Nanobody mutations at a helix-and-loop site on a U2A'/phosphoprotein 32 family protein

One phenylalanine on a target helix dominates this site: more of the nanobody's side chains meet it than any other target residue. The target is the U2A'/phosphoprotein 32 family A C-terminal domain-containing protein, and the binder is a single-domain antibody (VHH) of 122 residues. All binding results given here come out of a computer model; none has been measured at the bench.

Target sequence: MHLRGYKAPAIENFGSTHDQFDTVDLTDNEIRKLDGFPLLKRLKHIILTDNKIIRIAEDLTFQVPNLETLILSGNNFAELKDLDPLSLCKNLTFLTLAQCPVALKPNYRLYVVFRIPNVSLLMSVLVSYFFIK

Starting nanobody sequence: QVQLVESGGGSAQPGGSLRLSCAVSGSIPDMNVMGWFRQAPGKQRELVARIASQLDETNYADSVKGRFTISRDNGWNTVYLQSNSLKPEDSAVYYCNVIDILPETDGVEKYWGQGTQVTVSS

The predicted pose of the binder on its target:
Amino acid sequence: MHLRGYKAPAIENFGSTHDQFDTVDLTDNEIRKLDGFPLLKRLKHIILTDNKIIRIAEDLTFQVPNLETLILSGNNFAELKDLDPLSLCKNLTFLTLAQCPVALKPNYRLYVVFRIPNVSLLMSVLVSYFFIK
Amino acid sequence: QVQLVESGGGSAQPGGSLRLSCAVSGSIPDMNVMGWFRQAPGKQRELVARIASQLDETNYADSVKGRFTISRDNGWNTVYLQSNSLKPEDSAVYYCNVIDILPETDGVEKYWGQGTQVTVSS
Repeated sequence: MHLRGYKAPAIENFGSTHDQFDTVDLTDNEIRKLDGFPLLKRLKHIILTDNKIIRIAEDLTFQVPNLETLILSGNNFAELKDLDPLSLCKNLTFLTLAQCPVALKPNYRLYVVFRIPNVSLLMSVLVSYFFIK
Repeated sequence: QVQLVESGGGSAQPGGSLRLSCAVSGSIPDMNVMGWFRQAPGKQRELVARIASQLDETNYADSVKGRFTISRDNGWNTVYLQSNSLKPEDSAVYYCNVIDILPETDGVEKYWGQGTQVTVSS
């Protein structure tokens, strides 16, 4: 499902999304919170590149319980602790925050790997392939 | 290449103790997370404990807090799990895990040991 470039300020602005897609691309909107999904059990891959996100819902895992991939490149996250709600996302394996202010923090990559045990970190939004031996 | 060898598993009575060891061989970057996961039959692998020495942080599953202690000997590149007050529900295969933060690439490397069985009688 492709929802690019609508300048939407919130995820709920995309309304009654049926639980029929495993992937949503919300690139180049003006979303400020990773929040506002209805219950979407089929959704596994969320692309939020180039939004304005600074916060993550504490209950995100109940909105999107089977989340596996989260692309947050080019957002406004600044503090490592603001990533903590992701620790509840038990299936989250691919995460990138490249080109966010938080990615410049000391020990950013170590913090993410330590807090989110199943994540494999994609450091570059430039589509560098991350591999596991 | 990195290799992980677990030891110290075995049988215990309820309330007993075991000390698991994981010897890490090979070259690993200073930025790493070491830890222990476990898997009981028919269940998903779950985090038990992990340590990130550069953060001076440890983390434990709620089910083992106060009973298990993770530690690391940087000189011998070994990670330990001191498992006290053992319960039958602690019975599982315990896996050592190392996650290397690669300084010059876009990723991490994850390494797993072969596992060591812990069995606590009922």

Numbering is sequential along each chain. The phenylalanine is F114. Around it on the target lie L110, Y111 and V113, with the polar N107 and the charged R109 close by and a loop containing L122 and M123 further along. In the starting model, the binder's V33 (CDR1) and R50, A52, L55, E57 and N59 (CDR2) all meet F114. CDR1 residue M31 rests on N107 and L110, while CDR3 reaches R109, V113 and M123. This starting design is the first reference, and each trial is compared with the reference of the moment.

Trial 1 makes the mutation E57L in CDR2, where E57 lies against the target's F114. On E57L, the prediction is that the mutation leaves affinity for the target as is, and the reference stays unchanged. L57 still meets F114, but the neighboring L55 loses its own contact there. One contact probably offsets the other.

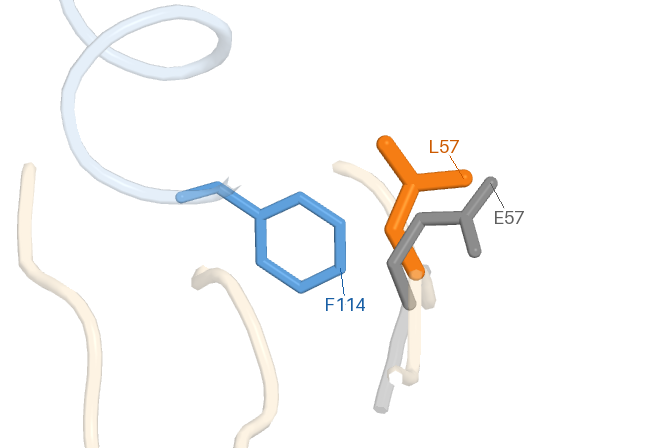
Close-up of E57L, with the old side chain in gray, the new one in orange and the target's F114 in blue. In every panel, a dashed line is a polar contact in that particular model; only those that persist from model to model count as bonds in the text.

Trial 2 makes the mutation Q54G, also in CDR2. Q54 hydrogen-bonds to the target's N107 and packs against L110. All told, the Q54G variant is predicted to bind the target no differently, so Q54 stays. G54, with no side chain to offer, only grazes N107 and L110. Elsewhere, the binder's L47 and R50 gain contacts with P117, and K110 gains one with S120, which may compensate.

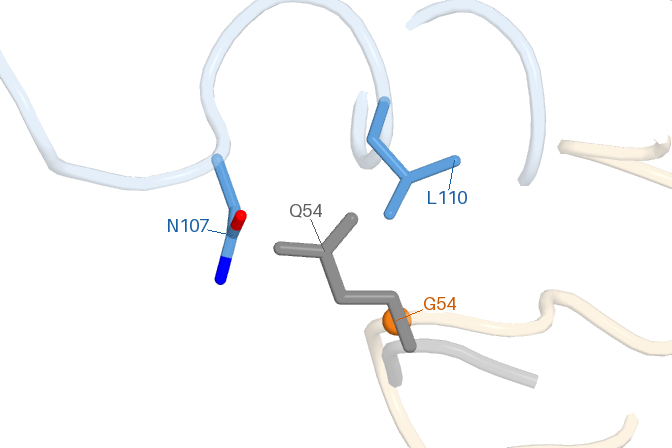
Close-up of Q54G with the target's N107 and L110.

Trial 3 turns to CDR3 with K110S. K110 makes only loose contact with the target's P117, N118, V119 and S120. Versus the reference, the K110S variant is probably an equally good binder, and K110 is retained. The shorter S110 has no lasting contact with the target, which suggests that K110 contributes little from this position.

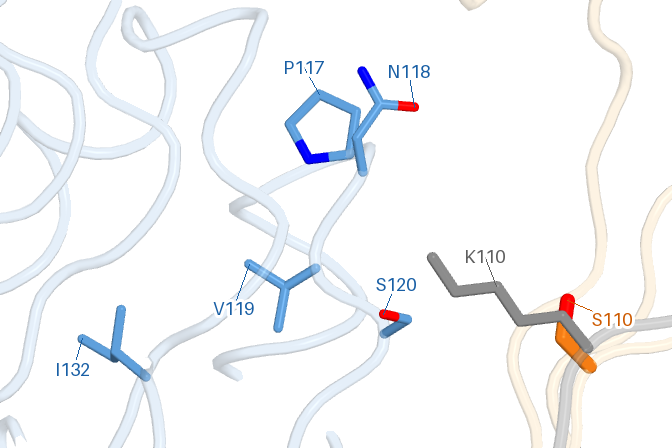
Close-up of K110S with the target's P117, N118, V119, S120 and I132.

Trial 4 combines M31E in CDR1 with I101V and E109K in CDR3. M31 packs against the target's N107 and L110, I101 against R109, L110 and V113, and E109 has no steady contact. For this trio, the model expects affinity for the target to stay as is, and none of the three is carried forward. E31 lies only loosely near N107, V101 keeps L110 and V113 and gains a backbone hydrogen bond to R109, and K109 remains without a steady contact. The separate effects cannot be told apart.

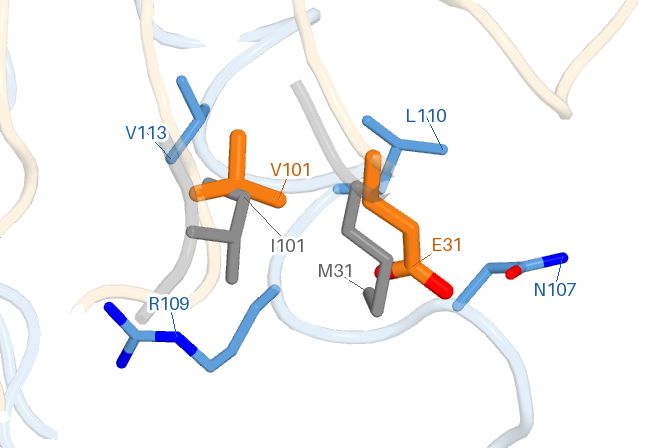
Close-up of M31E and I101V with the target's N107, R109, L110 and V113.

Trial 5 makes the mutation L55Q in CDR2. L55 spans the target's N107, L110, Y111 and F114. All told, the L55Q variant is predicted to bind the target more weakly, and L55 stays. The model does not settle on a reliable placement for this variant, so its contacts cannot be read. A likely reason is that glutamine is too polar to replace leucine against a largely hydrophobic patch.

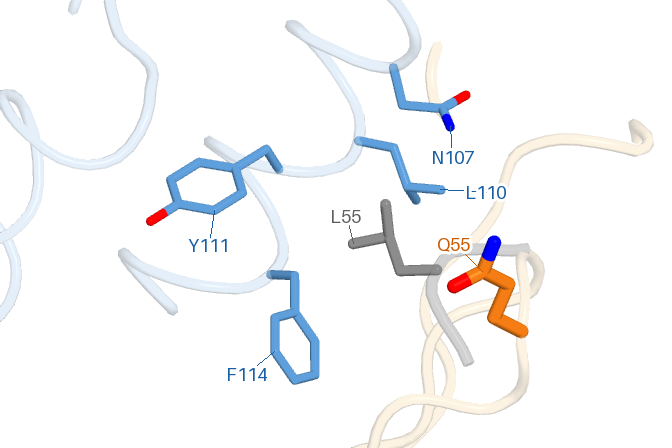
Close-up of L55Q, laid onto the earlier design's pose, with the target's N107, L110, Y111 and F114.

Trial 6 combines V33I in CDR1 with A52S and E57L in CDR2. V33 and E57 each meet the target's F114, and A52 meets L110 and F114. Versus the reference, the triple variant is probably the stronger binder, and all three mutations are carried forward. I33 now reaches L110 and V113 as well as F114, S52 keeps the contacts of A52, and L57 adds Y111 to F114. The wider hydrophobic contact may help, but the gain belongs to the set; E57L alone makes no predicted difference in trial 1.

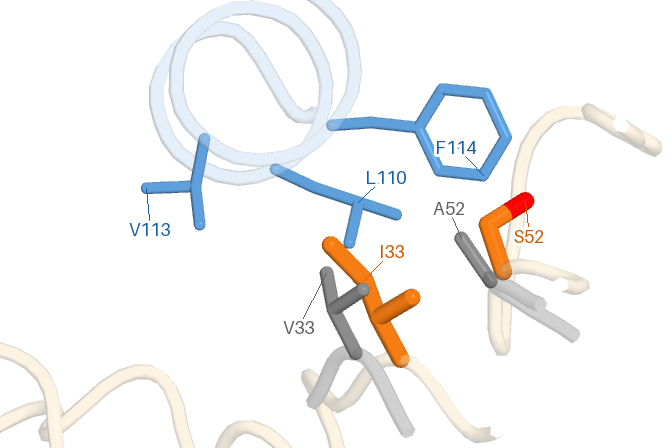
Close-up of V33I and A52S with the target's L110, V113 and F114.

Trial 7 combines S52P in CDR2 with P103T and D106N in CDR3. S52 packs against the target's L110 and F114, and P103 lies loosely near R109. D106 contacts L122, M123 and S124, with hydrogen bonds to L122 and S124. The prediction for this combination is that it leaves affinity for the target as is, and the reference keeps S52, P103 and D106. P52 holds both of its contacts and T103 is still only near R109, while N106 retains just a hydrogen bond to S124. That one bond may be enough here, although the three effects are not separated.

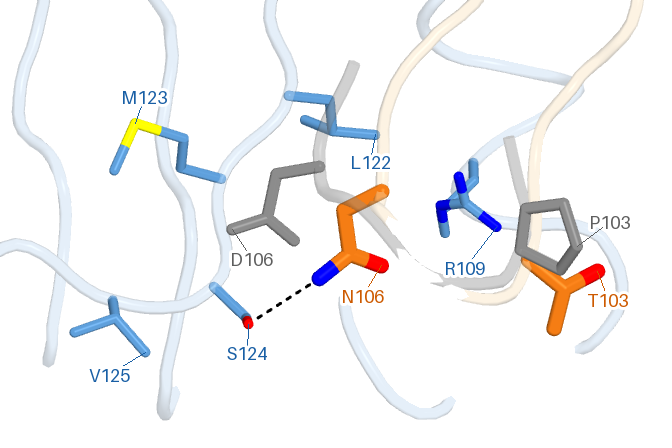
Close-up of P103T and D106N with the target's R109, L122, M123, S124 and V125.

Trial 8 returns to CDR2 with L55F. In the current reference, L55 packs against the target's N107, L110 and Y111. All told, the L55F variant is predicted to bind the target more weakly, and L55 stays. F55 keeps only N107, and the binder's D106 loses M123. The larger aromatic ring probably fits this spot less well than leucine.

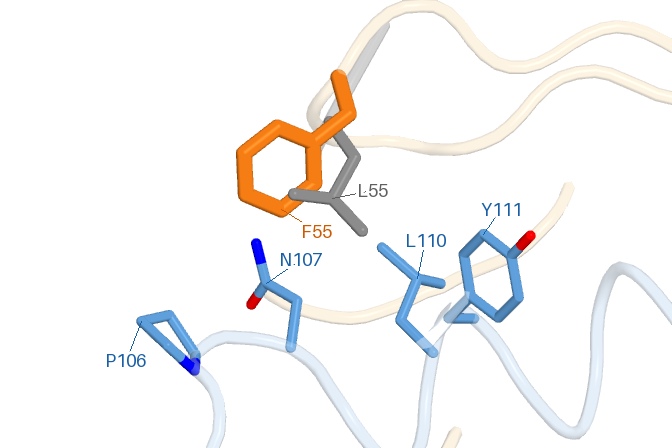
Close-up of L55F with the target's P106, N107, L110 and Y111.

Trial 9 makes the mutation Q54N in CDR2, where Q54 rests on the target's N107 and L110. Versus the reference, the Q54N variant is probably an equally good binder, and Q54 is kept. N54 makes the same two contacts. It carries the same amide group on a shorter side chain, which probably explains the small effect.

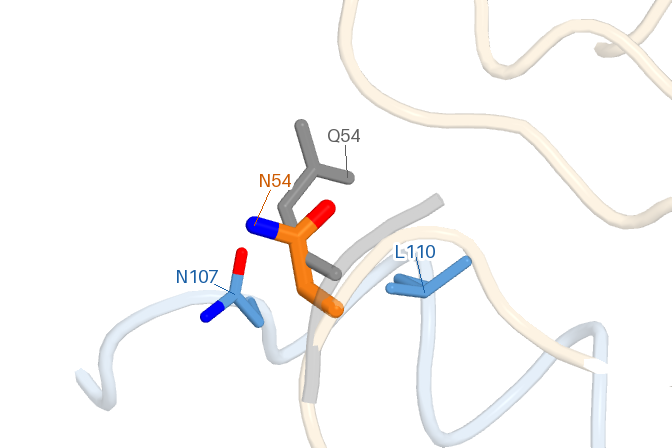
Close-up of Q54N with the target's N107 and L110.

Trial 10 combines R50L, S52G and N59K, all in CDR2. R50 packs against the target's F114 and hydrogen-bonds to its backbone, S52 meets L110 and F114, and N59 meets F114. Together, these mutations are predicted to weaken affinity for the target, and none is carried forward. The variant has no reliably modelled placement. Losing the charge and hydrogen-bonding ability of R50 may contribute, but the trial does not isolate it.

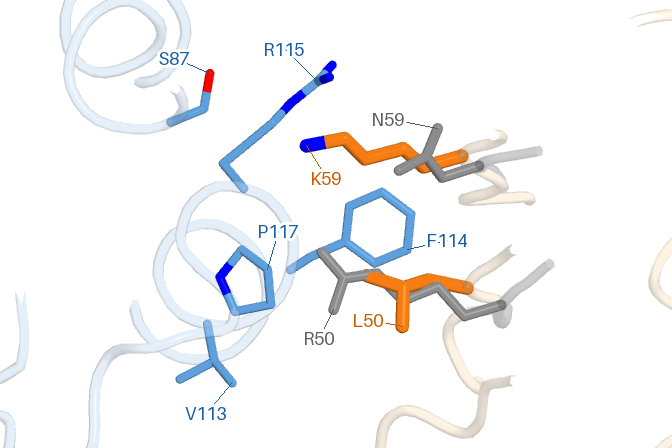
Close-up of R50L and N59K with the target's S87, V113, F114, R115 and P117.

Trial 11 makes the mutation R50K alone. R50 packs against the target's F114 and hydrogen-bonds to its backbone. All told, the R50K variant is predicted to bind the target more strongly, and K50 enters the reference. K50 reproduces both contacts. In CDR3, G107 gains a backbone hydrogen bond to R109 while D106 loses one with L122. Lysine preserves the positive charge, but these contacts do not explain why it should do better than arginine.

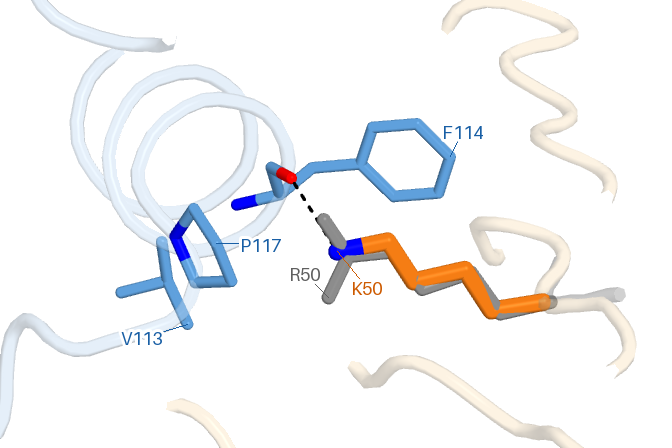
Close-up of R50K with the target's V113, F114 and P117.

Trial 12 combines S52F and T58V in CDR2 with L102D in CDR3. S52 packs against the target's L110 and F114, T58 lies loosely near F114, and L102 makes a backbone hydrogen bond to R109. Versus the reference, this variant is probably a much weaker binder, and all three mutations are dropped. F52 adds N107 to its contacts, V58 changes little, and D102 loses the bond to R109, although D106 forms a salt bridge there. M31, I33 and Q54 each lose a contact. The bulk of F52 may displace them, but its share of the loss is unknown.

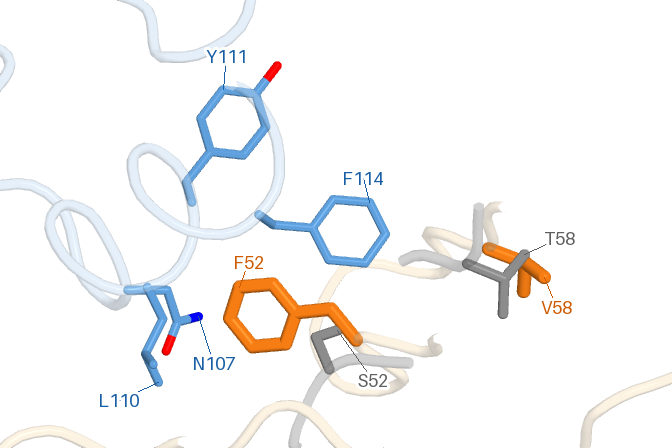
Close-up of S52F and T58V with the target's N107, L110, Y111 and F114.

Trial 13 makes the mutation N59H in CDR2, where N59 packs against the target's F114. For N59H, the model expects affinity for the target to stay as is, and N59 is retained. H59 makes the same contact, so this position probably accepts either side chain.

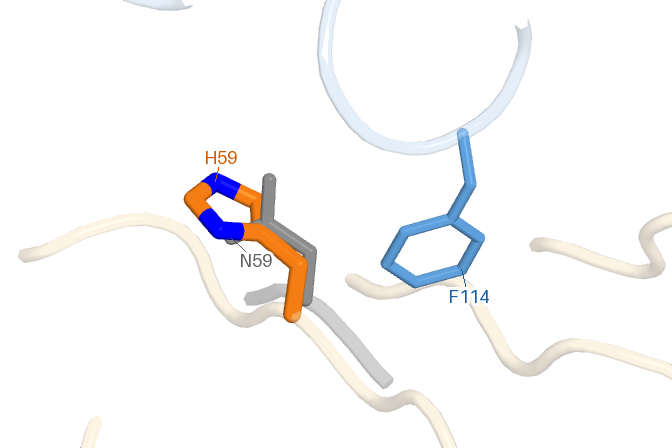
Close-up of N59H with the target's F114.

Trial 14 makes the mutation L57K in CDR2. L57 packs against the target's Y111 and F114. All told, the L57K variant is predicted to bind the target more weakly, and L57 stays. K57 keeps F114 but loses Y111. Around it, L55 shifts from N107 to L110 and F114, while M31 loses N107 and S52 loses L110. The missing contact with Y111 is a plausible cause.

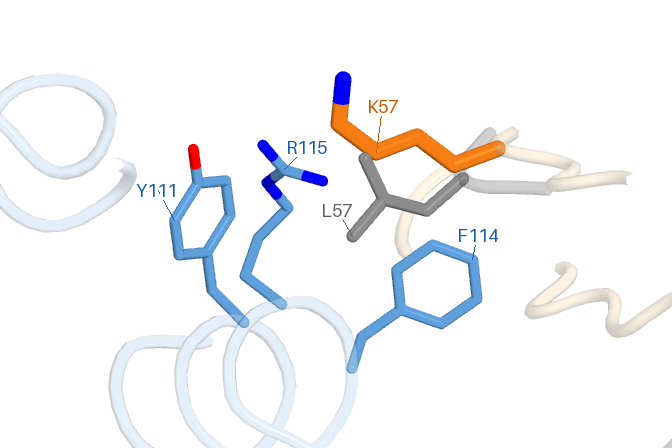
Close-up of L57K with the target's Y111, F114 and R115.

Trial 15 makes the mutation K50W in CDR2. K50 packs against the target's F114 and hydrogen-bonds to its backbone. Versus the reference, the K50W variant is probably a much weaker binder, and K50 remains. The model gives no dependable placement for W50. Tryptophan is bulky and lacks lysine's positive charge, and either difference could matter.

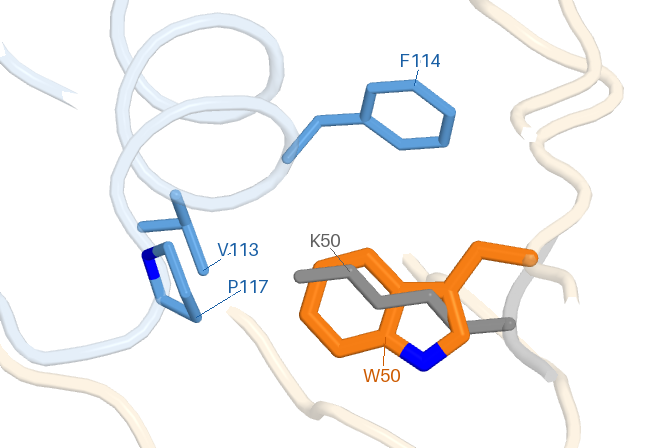
Close-up of K50W with the target's V113, F114 and P117.

Trial 16 makes the mutation I33V in CDR1. I33 packs against the target's L110, V113 and F114. This mutation is predicted to weaken affinity for the target, and I33 stays. V33 meets only F114; Q54 also loses N107, and G107 loses its bond to R109. The smaller valine probably covers less of the hydrophobic surface.

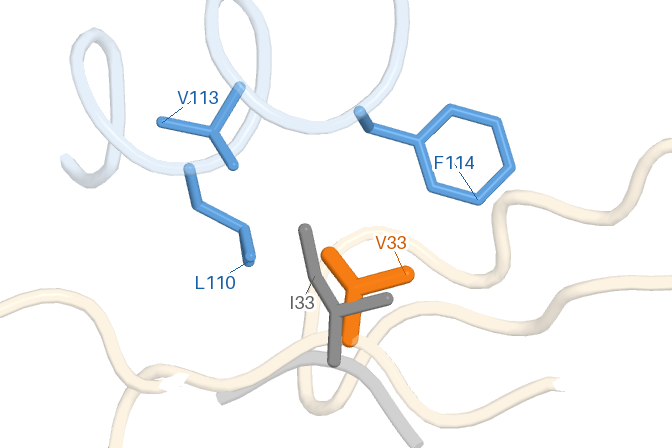
Close-up of I33V with the target's L110, V113 and F114.

Trial 17 makes the mutation M31E in CDR1, this time alone. M31 packs against the target's N107 and L110. All told, the M31E variant is predicted to bind the target more strongly, and E31 enters the reference. E31 hydrogen-bonds to N107, a polar pairing that probably suits this edge of the site better than methionine does.

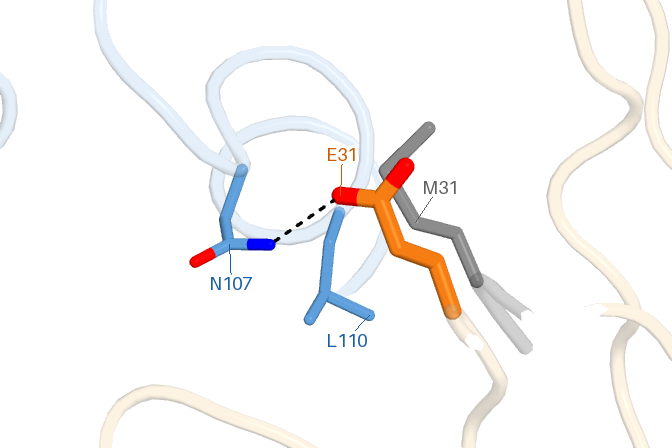
Close-up of M31E with the target's N107 and L110.

Trial 18 makes the mutation S52V in CDR2, where S52 packs against the target's L110 and F114. Versus the reference, the S52V variant is probably a much weaker binder, and S52 stays. V52 keeps both contacts, but E31 loses its hydrogen bond to N107, I33 loses L110 and Q54 loses N107. Why so small a change should disturb its neighbors is not clear from the contacts.

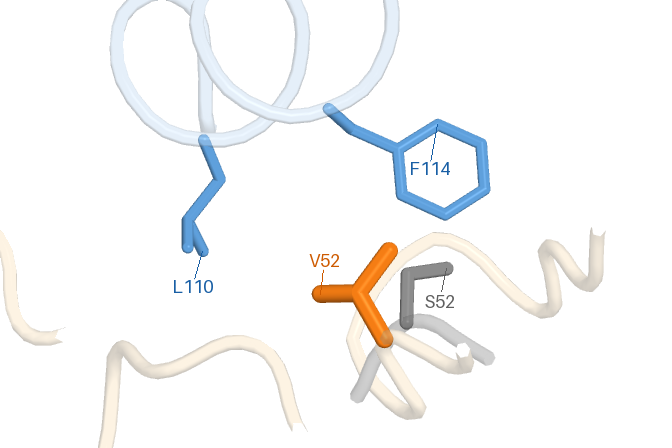
Close-up of S52V with the target's L110 and F114.

The best design overall is therefore the reference reached in trial 17, which carries M31E, V33I, R50K, A52S and E57L. It is predicted to bind far better than the starting design, with moderate confidence in the modelled interface.

Final nanobody sequence: QVQLVESGGGSAQPGGSLRLSCAVSGSIPDENIMGWFRQAPGKQRELVAKISSQLDLTNYADSVKGRFTISRDNGWNTVYLQSNSLKPEDSAVYYCNVIDILPETDGVEKYWGQGTQVTVSS

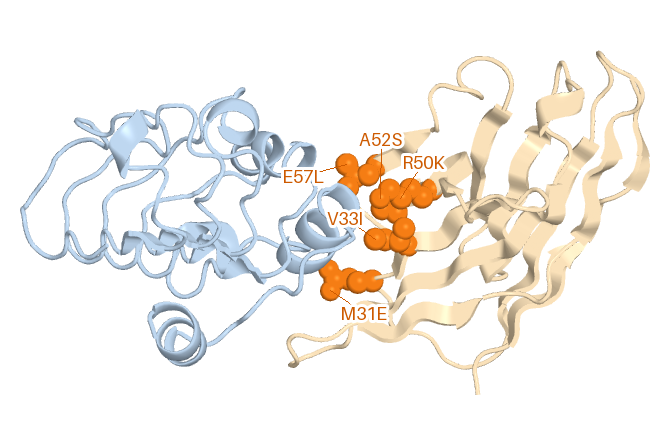
The whole final complex, with the target in pale blue, the binder in pale orange and the side chains that differ from the start as orange spheres.

The predictions favor a binder that covers the target's L110, Y111, V113 and F114 with well-fitted hydrophobic side chains and meets the polar edge with polar ones. Position 33 favors isoleucine over valine, and position 55 favors leucine over both glutamine and phenylalanine. At position 57, leucine is favored over lysine, although glutamate does equally well in the starting design. Position 50 favors lysine over arginine, and tryptophan is best avoided; leucine there is doubtful, having been tried only in a losing combination. Position 31 favors glutamate facing N107, a gain seen when the mutation is made alone. Serine suits position 52, where valine is strongly disfavored and phenylalanine is suspect. Positions 54 and 59 look more tolerant, accepting Q54G, Q54N and N59H. In CDR3, the backbone bond from L102 to R109 seems worth keeping, though its loss was never tested alone.